# Shaping an antibody interface against RaiA

The target is the ribosome-associated translation inhibitor RaiA from Chloroflexota: MVEEYTDFPIEFHVEPVLDDDTEKTLYVEAEDQLRKLAKNHTDITGAAIDITQPAEDRETPYVYEASVVIYTRPNNIAAVEKNGDVGAALRGALKAAARQVRDKRDRLRNH

The starting binder is an antibody Fv: VH: QITLKESGPTLVKPTQTLTLTCTFSGFSHSRSVGNVSWIRQPPGKALEWLASIFYYSIDAYNPSLKSRLTVTKDTSKNQVVLTMTNMDPVDTATYYCARTGKFYFAYWGQGTLVTVSS VL: DIQMTQSPSSLSTSVGDRVTITCRASQDINNRLAWYQQKPGKAPKLLIYDATSLQSGVASRFSGSGSGTDFTFTISSLQPEDVATYFCQQSEQFPRTFGQGTKLEIK

Predicted structure:
């Protein structure tokens, strides 16, 4: 089986620490999404993913916050999502970041 | 509690290759040697990021030094190794390994001073 | 590369005074900025991350503000143990880059 390979670094952090299998599953999903996105956006040079449970928030206590930054031109793309489920937070942030990347490409494809 | 410690030679001659080892202790998981960076500080000067090694991804290197740097990991020993070729007196600095948290350098080793002189 | 420029390069003030140090990035770094304290012969210690967030175990007299290109680090009431060099650092892109530092001394 040929492994799909993207030649850019993906920084991945999770706090608090999750069990190894859960963390690896989250990473693999993120990598798959980012590599698919990069196939049509060759100006992507990396990404950074941070997942935390922030300090108590009156509106959304004890939820995960997933931050995704995609290193691209002219400016980086960032998205943040909150959810009680860590997988949903990450998936939401990845989807939101990917939409921004596609929308930026559509705007740059002007006339 | 994770601690990091740099080890290696303190004196290197010009043109030689520097090899430094960062050893982790405390929490030790299969990913304990990932998200580690090497950073140096010449005496009286600003910190300079050298390289980062990630557990799940390819490594990142400072472009100005990339041809001289190699970072490797050995998870069985809880170690990350920095190799820097063709050392010069301008490379005299304190070398740190640091573990990244939230994209910043949250935990640092004590540092090791490497002097490069003829 | 993103250059980080700190001001002032050195500062001498009295215990109890408010201290302000600024950091300017050569391009927009959103909120991807950290502040570190470094005492002589020691490794840097992370104080502030994401421009405004206080690292666990750090005294509440330390704070940060700003976004984009202009950032400020503040010590609300200087203590004797705060004598150190302070650095900013951006994490918006690789290579990660540091400010040249601000040396803080007590009169």
């Amino acid at each position: 089986m040929v492994e799909e390979y993207t030649d850019f670094p993906i920084e991945f952090h999770v706090e608090p620490v999750l069990d190894d299998d859960t963390e690896k599953t989250l990473y693999v999903e993120a990598e798959d999404q980012l590599r698919k996105l990069a196939k049509n956006h060759t100006d992507i040079t990396g990404a950074a993913i941070d997942i935390t449970q922030p300090a108590e928030d009156r509106e959304t206590p004890y939820v995960y916050e997933a931050s995704v930054v995609i290193y691209t031109r002219p400016n980086n793309i960032a998205a943040v999502e909150k959810n009680g489920d860590v997988g949903a937070a990450l998936r939401g942030a990845l989807k939101a970041a990917a939409r921004q990347v596609r929308d930026k490409r559509d705007r740059l494809r002007n006339h | 509690q994770i601690t990091l410690k740099e080890s290696g030679p303190t004196l290197v001659k010009p043109t030689q290759t520097l090899t430094l080892t960062c050893t982790f202790s405390g929490f030790s998981h299969s990913r304990s040697v990932g998200n580690v960076s090497w950073i140096r500080q010449p005496p009286g000067k600003a910190l300079e990021w050298l390289a980062s090694i990630f557990y799940y991804s390819i490594d990142a290197y400072n472009p100005s030094l990339k041809s001289r740097l190699t970072v490797t990991k050995d998870t069985s020993k809880n170690q990350v190794v920095l190799t820097m070729t063709n050392m010069d007196p301008v490379d005299t600095a304190t070398y740190y390994c640091a573990r990244t948290g939230k994209f910043y350098f949250a935990y640092w080793g004590q540092g090791t001073l490497v002097t490069v002189s003829s | 590369d993103i250059q980080m420029t700190q001001s002032p390069s050195s500062l001498s003030t009295s215990v109890g005074d408010r201290v302000t140090i600024t950091c300017r990035a050569s391009q927009d770094i959103n909120n991807r900025l950290a502040w570190y304290q470094q005492k002589p012969g020691k490794a840097p210690k992370l104080l502030i991350y994401d421009a405004t967030s206080l690292q666990s175990g750090v005294a509440s007299r330390f704070s940060g503000s700003g976004s984009g290109t202009d950032f400020t680090f503040t010590i609300s009431s200087l203590q004797p143990e705060d004598v150190a060099t302070y650095f900013c650092q951006q994490s918006e892109q690789f290579p990660r880059t540091f400010g040249q530092g601000t040396k803080l001394e007590i009169k």

The site centers on RaiA's strands, including Ile10 to His13, Ala48 to Asp50, and Tyr71. Around them lie a helix bearing Asp20, Glu23, Lys24 and Tyr27, and loops at Asp7 to Pro9 and Thr72 to Asn76.

Antibody residues are marked HC or LC for the heavy or light chain, and unmarked residues are RaiA's. Numbering is sequential along each chain. Every round mutates the best design so far, called the reference, and is compared with it. However believable they look, all structures and binding effects here are computed, not measured.

## The heavy-chain loops and LC CDR3

Round 1 makes HC Ser30Gly + HC Phe54Asp. The serine, in CDR1, hydrogen-bonds to Asp20, while the CDR2 phenylalanine rests against Pro9 and Glu11. The result is a large predicted loss, and the antibody can no longer be placed reliably. A carboxylate beside Glu11 could be repelled where a ring once fitted, though the missing serine may also matter.

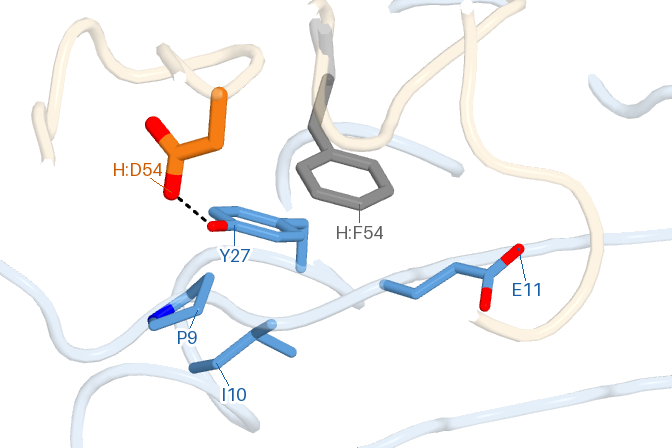
HC Phe54Asp near Pro9, Ile10, Glu11 and Tyr27, with the old side chain gray, the new one orange and target residues blue. Dashes in these pictures mark polar contacts in a single prediction; the text follows the consensus of the predictions, so the two can differ.

Round 2 pairs HC Ser28Pro + LC Phe94Tyr. The serine has no lasting contact with RaiA, and the CDR3 phenylalanine leans on Tyr71. Predicted affinity is higher, and this design becomes the reference. The proline stays off the target, while the tyrosine keeps the Tyr71 contact and adds packing and a hydrogen bond to Glu11. Its hydroxyl is a plausible cause, but this round cannot separate the mutations.

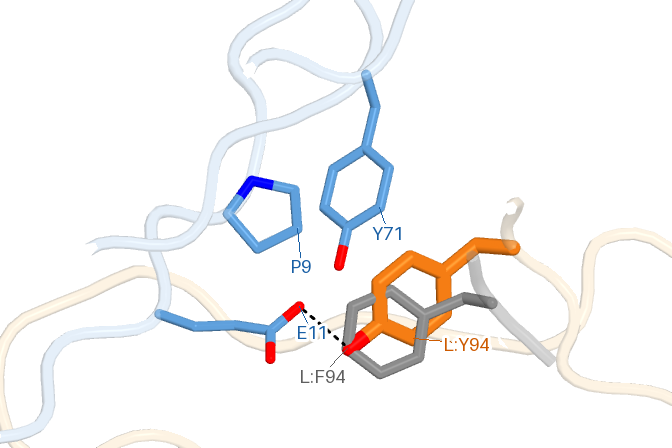
LC Phe94Tyr with Pro9, Glu11 and Tyr71.

Round 3 tries HC Tyr56Phe + LC Asp28Tyr. HC Tyr56 lies against Phe12, Lys24 and Tyr27 and hydrogen-bonds to Glu23, whereas the CDR1 aspartate only grazes Asn75. Predicted affinity is about the same, so the reference stands. The phenylalanine preserves the packing without the hydrogen bond, and LC Tyr28 finds no steady partner. Against this helix, the ring seems to matter more than its hydroxyl.

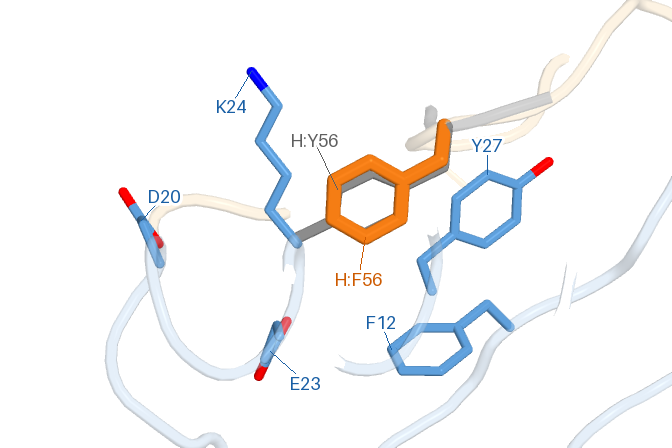
HC Tyr56Phe among Phe12, Asp20, Glu23, Lys24 and Tyr27.

In round 4 the mutations are HC Ile58Thr + LC Arg96Leu. The CDR2 isoleucine covers Asp7, Phe8 and Pro9, and the CDR3 arginine forms a salt bridge with Glu11 and a hydrogen bond to Tyr71. A predicted loss follows. Neither replacement holds on to RaiA, and the antibody shifts. Threonine is probably too small and polar for the loop, and leucine cannot supply arginine's polar bonds.

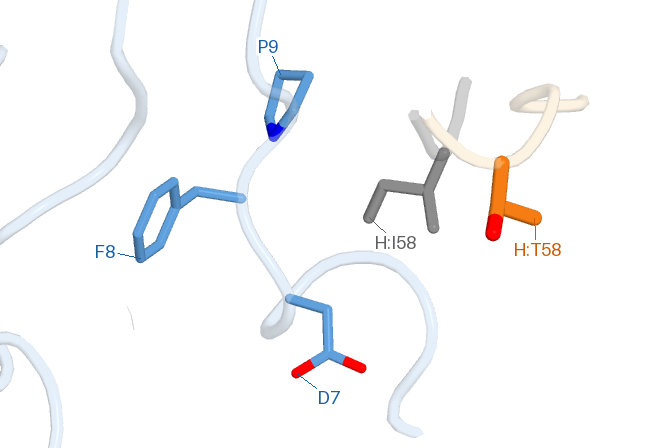
HC Ile58Thr beside Asp7, Phe8 and Pro9.

Round 5 combines HC Phe54Arg + LC Arg96Leu, changing both the ring on Pro9 and Glu11 and the arginine that reaches Glu11 and Tyr71. Predicted affinity is far lower, with no trustworthy model of the complex. A positive charge on the heavy chain apparently cannot stand in for the original arrangement of ring and arginine.

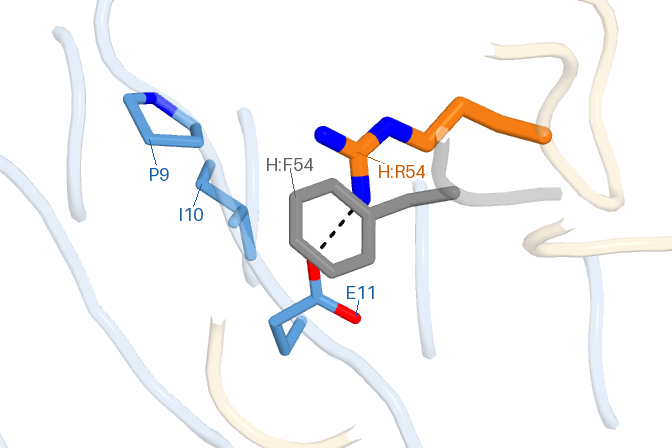
HC Phe54Arg with Pro9, Ile10 and Glu11.

Round 6 makes LC Ser91Ala + LC Tyr94Phe. The serine brushes Tyr71, and the tyrosine contacts Tyr71 and hydrogen-bonds to Glu11. This gives a predicted loss. Alanine sits much as serine did, while phenylalanine touches Pro9 and Tyr71 but lets go of Glu11. That points toward the hydroxyl again, without excluding an effect of the alanine.

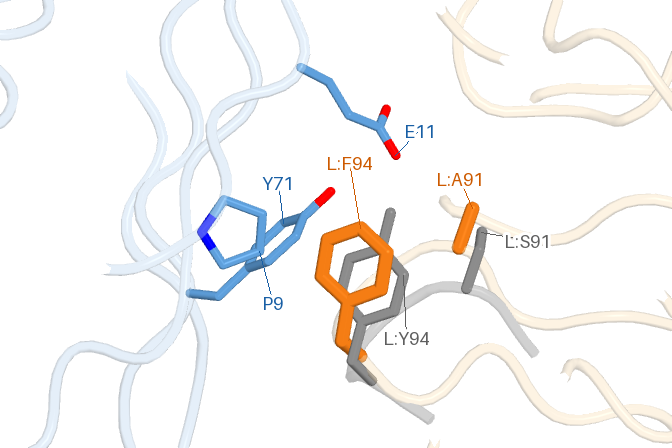
LC Tyr94Phe and LC Ser91Ala near Pro9, Glu11 and Tyr71.

## HC CDR3 and the surface around Glu11

Round 7 changes one CDR3 residue, HC Gly101Lys, where the glycine makes only glancing contact with His13. It brings a predicted gain and joins the reference. The lysine lies against Glu15, and HC Asn35 now hydrogen-bonds to His13 and the Phe12 backbone. Added contact and a positive charge near an acidic residue may both help, although no salt bridge appears.

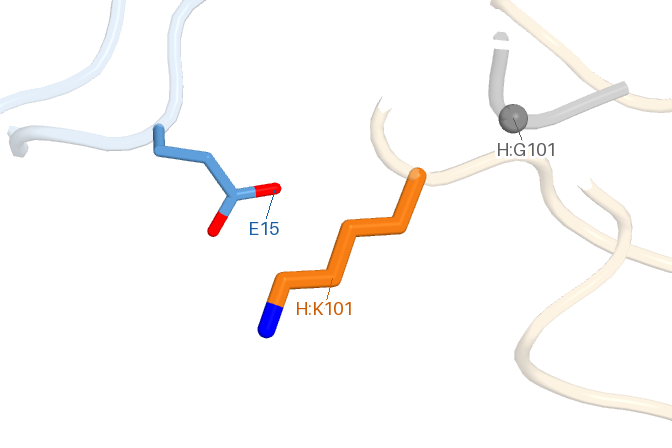
HC Gly101Lys beside Glu15.

Round 8 tests HC Phe54Met + LC Arg96Tyr, replacing the ring over Pro9 and Glu11 and the charged partner of Glu11 and Tyr71. The predicted loss is large. Neither new side chain keeps a steady contact, and HC CDR3 loses packing against His13. Being hydrophobic or able to hydrogen-bond seems insufficient at this pair of positions without the matching shape.

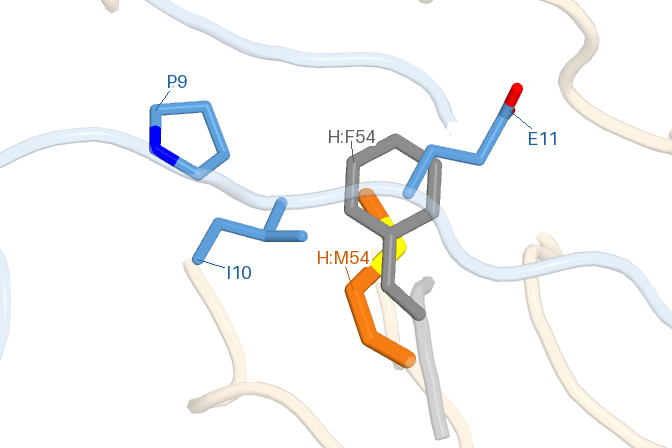
HC Phe54Met with Pro9, Ile10 and Glu11.

Round 9 introduces HC Ile58Asp + LC Arg96Phe, at the residues touching Asp7 to Pro9 and bonding to Glu11 and Tyr71, respectively. Predicted affinity falls sharply. Both positions disengage and the antibody moves, costing HC Arg31 its bond to the Leu18 backbone. Aspartate is likely a poor neighbor for Asp7, and phenylalanine offers Glu11 no polar partner.

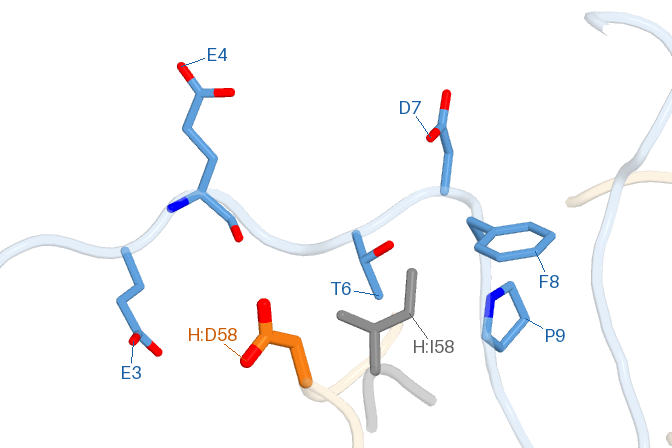
HC Ile58Asp with nearby RaiA residues, including Asp7, Phe8 and Pro9.

Round 10 alters CDR3 with HC Lys102Asn + HC Phe103Tyr. The lysine lies along Asp50 and Thr52, and the phenylalanine against His13, Ala48 and Asp50. Predicted affinity is lower. In a shifted complex, both new residues bond to Glu11 through their backbones, and the tyrosine also bonds to the backbones of Pro9 and Ala47. These new bonds may not repay the abandoned packing around His13 and Asp50.

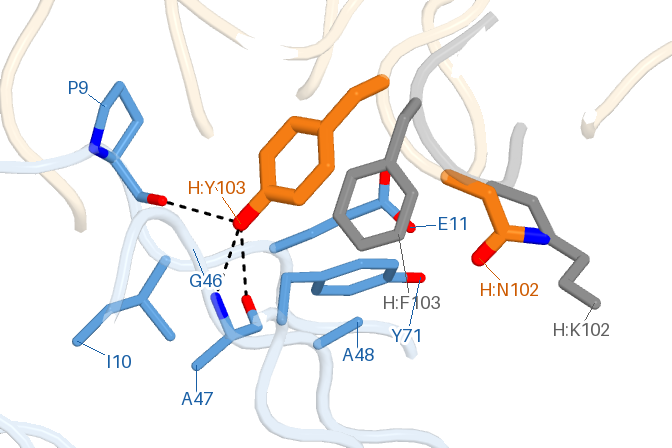
HC Phe103Tyr and HC Lys102Asn near Pro9, Glu11, Ala47 and Tyr71, with the old binder superposed on the new pose.

Round 11 applies HC Ile58Arg + LC Arg96Tyr to the isoleucine on the Asp7 to Pro9 loop and the arginine facing Glu11 and Tyr71. The outcome is a large predicted loss. HC Arg58 forms a salt bridge with Asp7, but the loop packing is gone, LC Tyr96 merely skims Pro9, and the antibody is displaced. An exposed charge pair is probably a poor trade for the original fit.

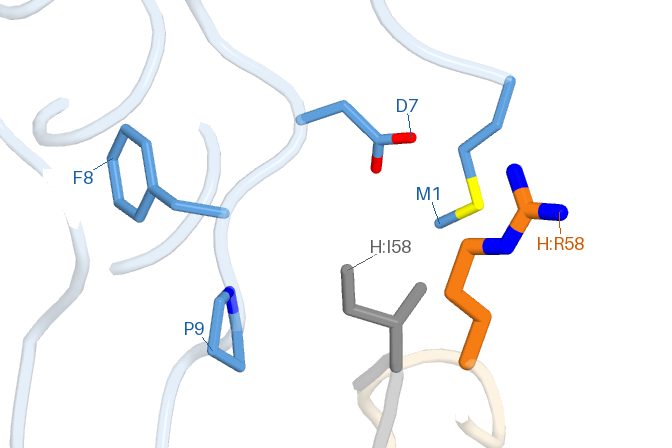
HC Ile58Arg with Met1, Asp7, Phe8 and Pro9.

## The Ile10 backbone and the stretch from Tyr71 to Asn76

Round 12 makes HC Ser57Tyr + LC Glu92Arg. The serine nestles against Ile10 and hydrogen-bonds to its backbone, while the glutamate touches and bonds to Asn76. Predicted affinity is much lower, and no dependable binding geometry emerges. Tyrosine may be too bulky so close to the strand, or the charge reversal may upset the loop contact.

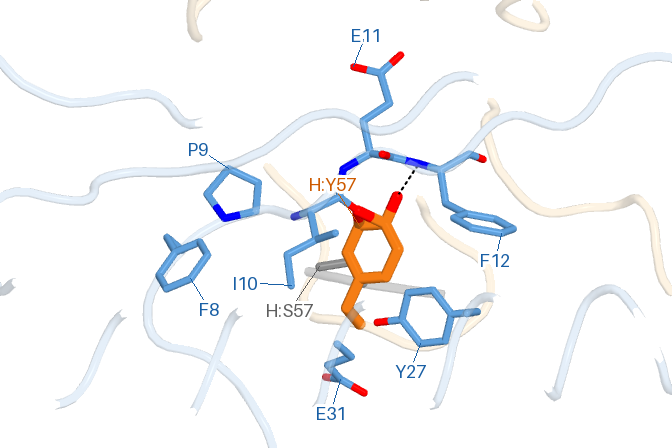
HC Ser57Tyr with Phe8 through Phe12, Tyr27 and Glu31.

Round 13 is LC Asp28Asn alone, at a residue in faint contact with Asn75. Predicted affinity is essentially unchanged, and the mutation is not kept. The asparagine has no persistent contact, suggesting, as in round 3, that this side chain contributes little.

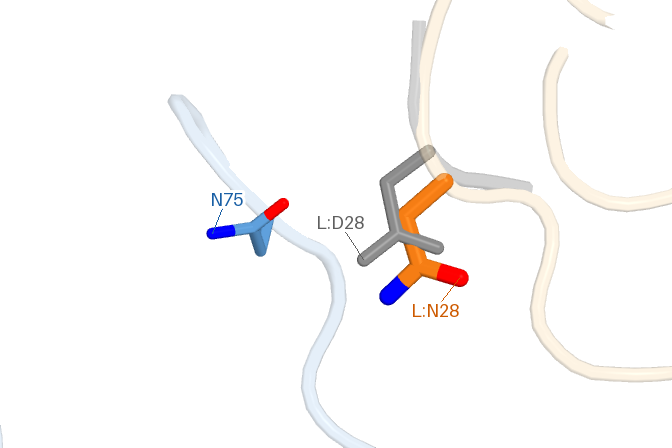
LC Asp28Asn beside Asn75.

Round 14 isolates LC Tyr94Phe, removing the hydroxyl from a residue that bonds to Glu11 and rests on Tyr71. A large predicted loss results. The ring moves to Pro9, the antibody shifts, and heavy-chain contacts with Ile10, Leu18 and Glu23 are lost. In this reference, the hydroxyl appears to help position the whole interface.

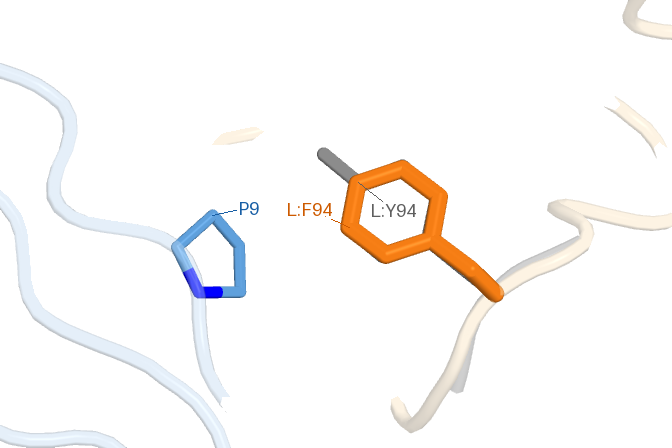
LC Tyr94Phe near Pro9, with the old binder superposed on the new pose.

## Both CDR3 loops and the edge of HC CDR2

Round 15 joins HC Asp59Asn + HC Lys102Arg. The CDR2 aspartate has no regular partner on RaiA, and the lysine contacts Asp50 and Thr52. There is no clear predicted gain or loss, so the reference stays. The asparagine just reaches Pro9, and the arginine makes a salt bridge with Asp50 and a backbone hydrogen bond to His13. HC Phe103 loses its packing against those same residues, so the changes may cancel.

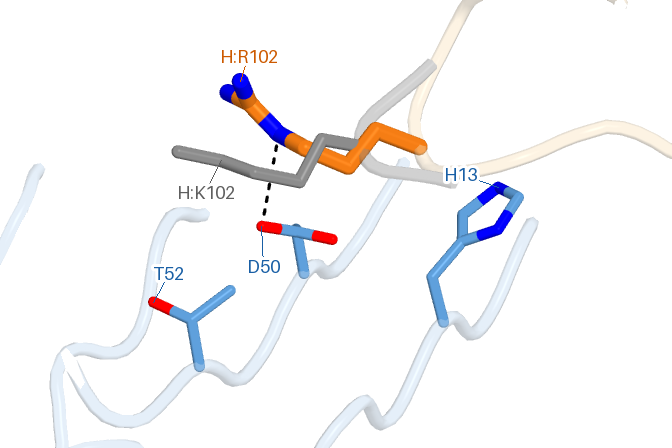
HC Lys102Arg with His13, Asp50 and Thr52.

Round 16 tries HC Asp59Asn + LC Ser91Asn, changing that unengaged aspartate and the serine that brushes Tyr71. Predicted affinity rises, and both mutations enter the reference. The new side chains touch RaiA only lightly, HC Asn59 at Pro9 and LC Asn91 at Tyr71 and Asn76, so their own contacts do not explain the result.

The effect may be indirect. LC Gln27 and LC Asp28 gain hydrogen bonds to Pro74 and Asn75, and HC Thr100 bonds to Glu11 as the LC Arg96 salt bridge disappears. Neither mutation is tested alone, so neither gets sole credit.

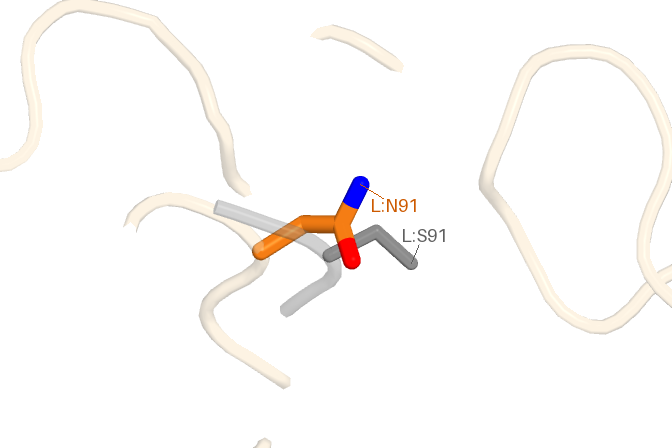
LC Ser91Asn, with no target residue near enough to be drawn.

Round 17 makes HC Lys101Tyr + LC Tyr94Met. In the current reference, the lysine only grazes Glu15, while LC Tyr94 lies on Tyr71 and bonds to Arg73 through its backbone. Predicted affinity holds about level, and the reference is retained. HC Tyr101 skims His13, Glu15 and Thr52, and the methionine has no stable contact. LC Tyr94 may matter less now that HC Thr100 bonds to Glu11 in its place, or the mutations may offset each other.

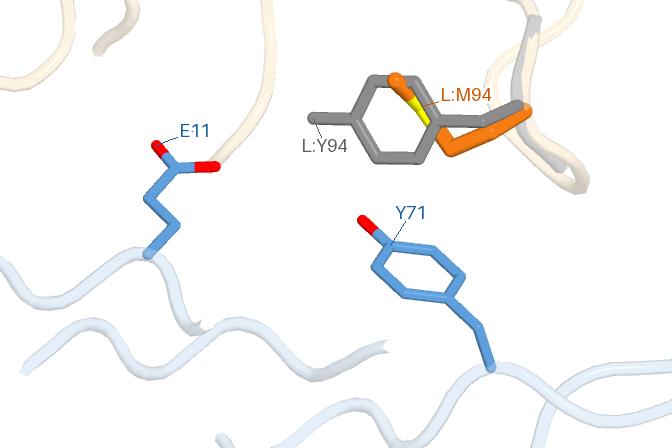
LC Tyr94Met with Glu11 and Tyr71.

## What RaiA wants from a binder

The best design overall comes from round 16: VH: QITLKESGPTLVKPTQTLTLTCTFSGFPHSRSVGNVSWIRQPPGKALEWLASIFYYSINAYNPSLKSRLTVTKDTSKNQVVLTMTNMDPVDTATYYCARTKKFYFAYWGQGTLVTVSS VL: DIQMTQSPSSLSTSVGDRVTITCRASQDINNRLAWYQQKPGKAPKLLIYDATSLQSGVASRFSGSGSGTDFTFTISSLQPEDVATYFCQQNEQYPRTFGQGTKLEIK

It carries HC Ser28Pro + HC Asp59Asn + HC Gly101Lys + LC Ser91Asn + LC Phe94Tyr. Its predicted affinity is far higher than the starting design's, and its interface is modelled with confidence.

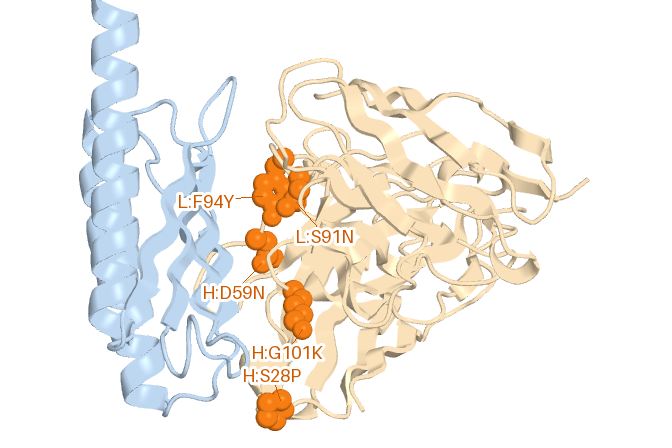
The whole final complex, with RaiA pale blue, the antibody pale orange and side chains that differ from the start as orange spheres.

The predictions favor a heavy chain that covers RaiA with well-fitted nonpolar groups: HC Phe54 on Pro9 and Glu11, HC Ile58 on the Asp7 to Pro9 loop, an aromatic ring at HC position 56 against the helix, and HC Phe103 on the strand from Ala48 to Asp50. Small, polar HC Ser57 and HC Asn35 meet the backbone of Ile10 and Phe12, and HC Arg31 pairs with Asp20 and Glu23, though the asparagine and arginine are never varied. At HC position 101, lysine is preferred to glycine, and tyrosine may serve too.

They also favor a hydrogen-bond donor for Glu11, whether LC Tyr94 or HC Thr100, and a polar light-chain surface along Tyr71 to Asn76, including LC Glu92, LC Gln93 and LC Arg96. Every replacement of LC Arg96 comes with a predicted loss, but always alongside a mutation of HC Phe54 or HC Ile58, so their shares are unresolved. In the best design that arginine keeps its bond to Tyr71 without the salt bridge.

The changes to avoid, by these predictions, are charged residues at HC positions 54 and 58, phenylalanine at LC position 94, and a bulky HC residue 57 combined with a charge reversal at LC position 92. New hydrogen bonds and salt bridges bring little predicted benefit when they displace the packing that seats the antibody.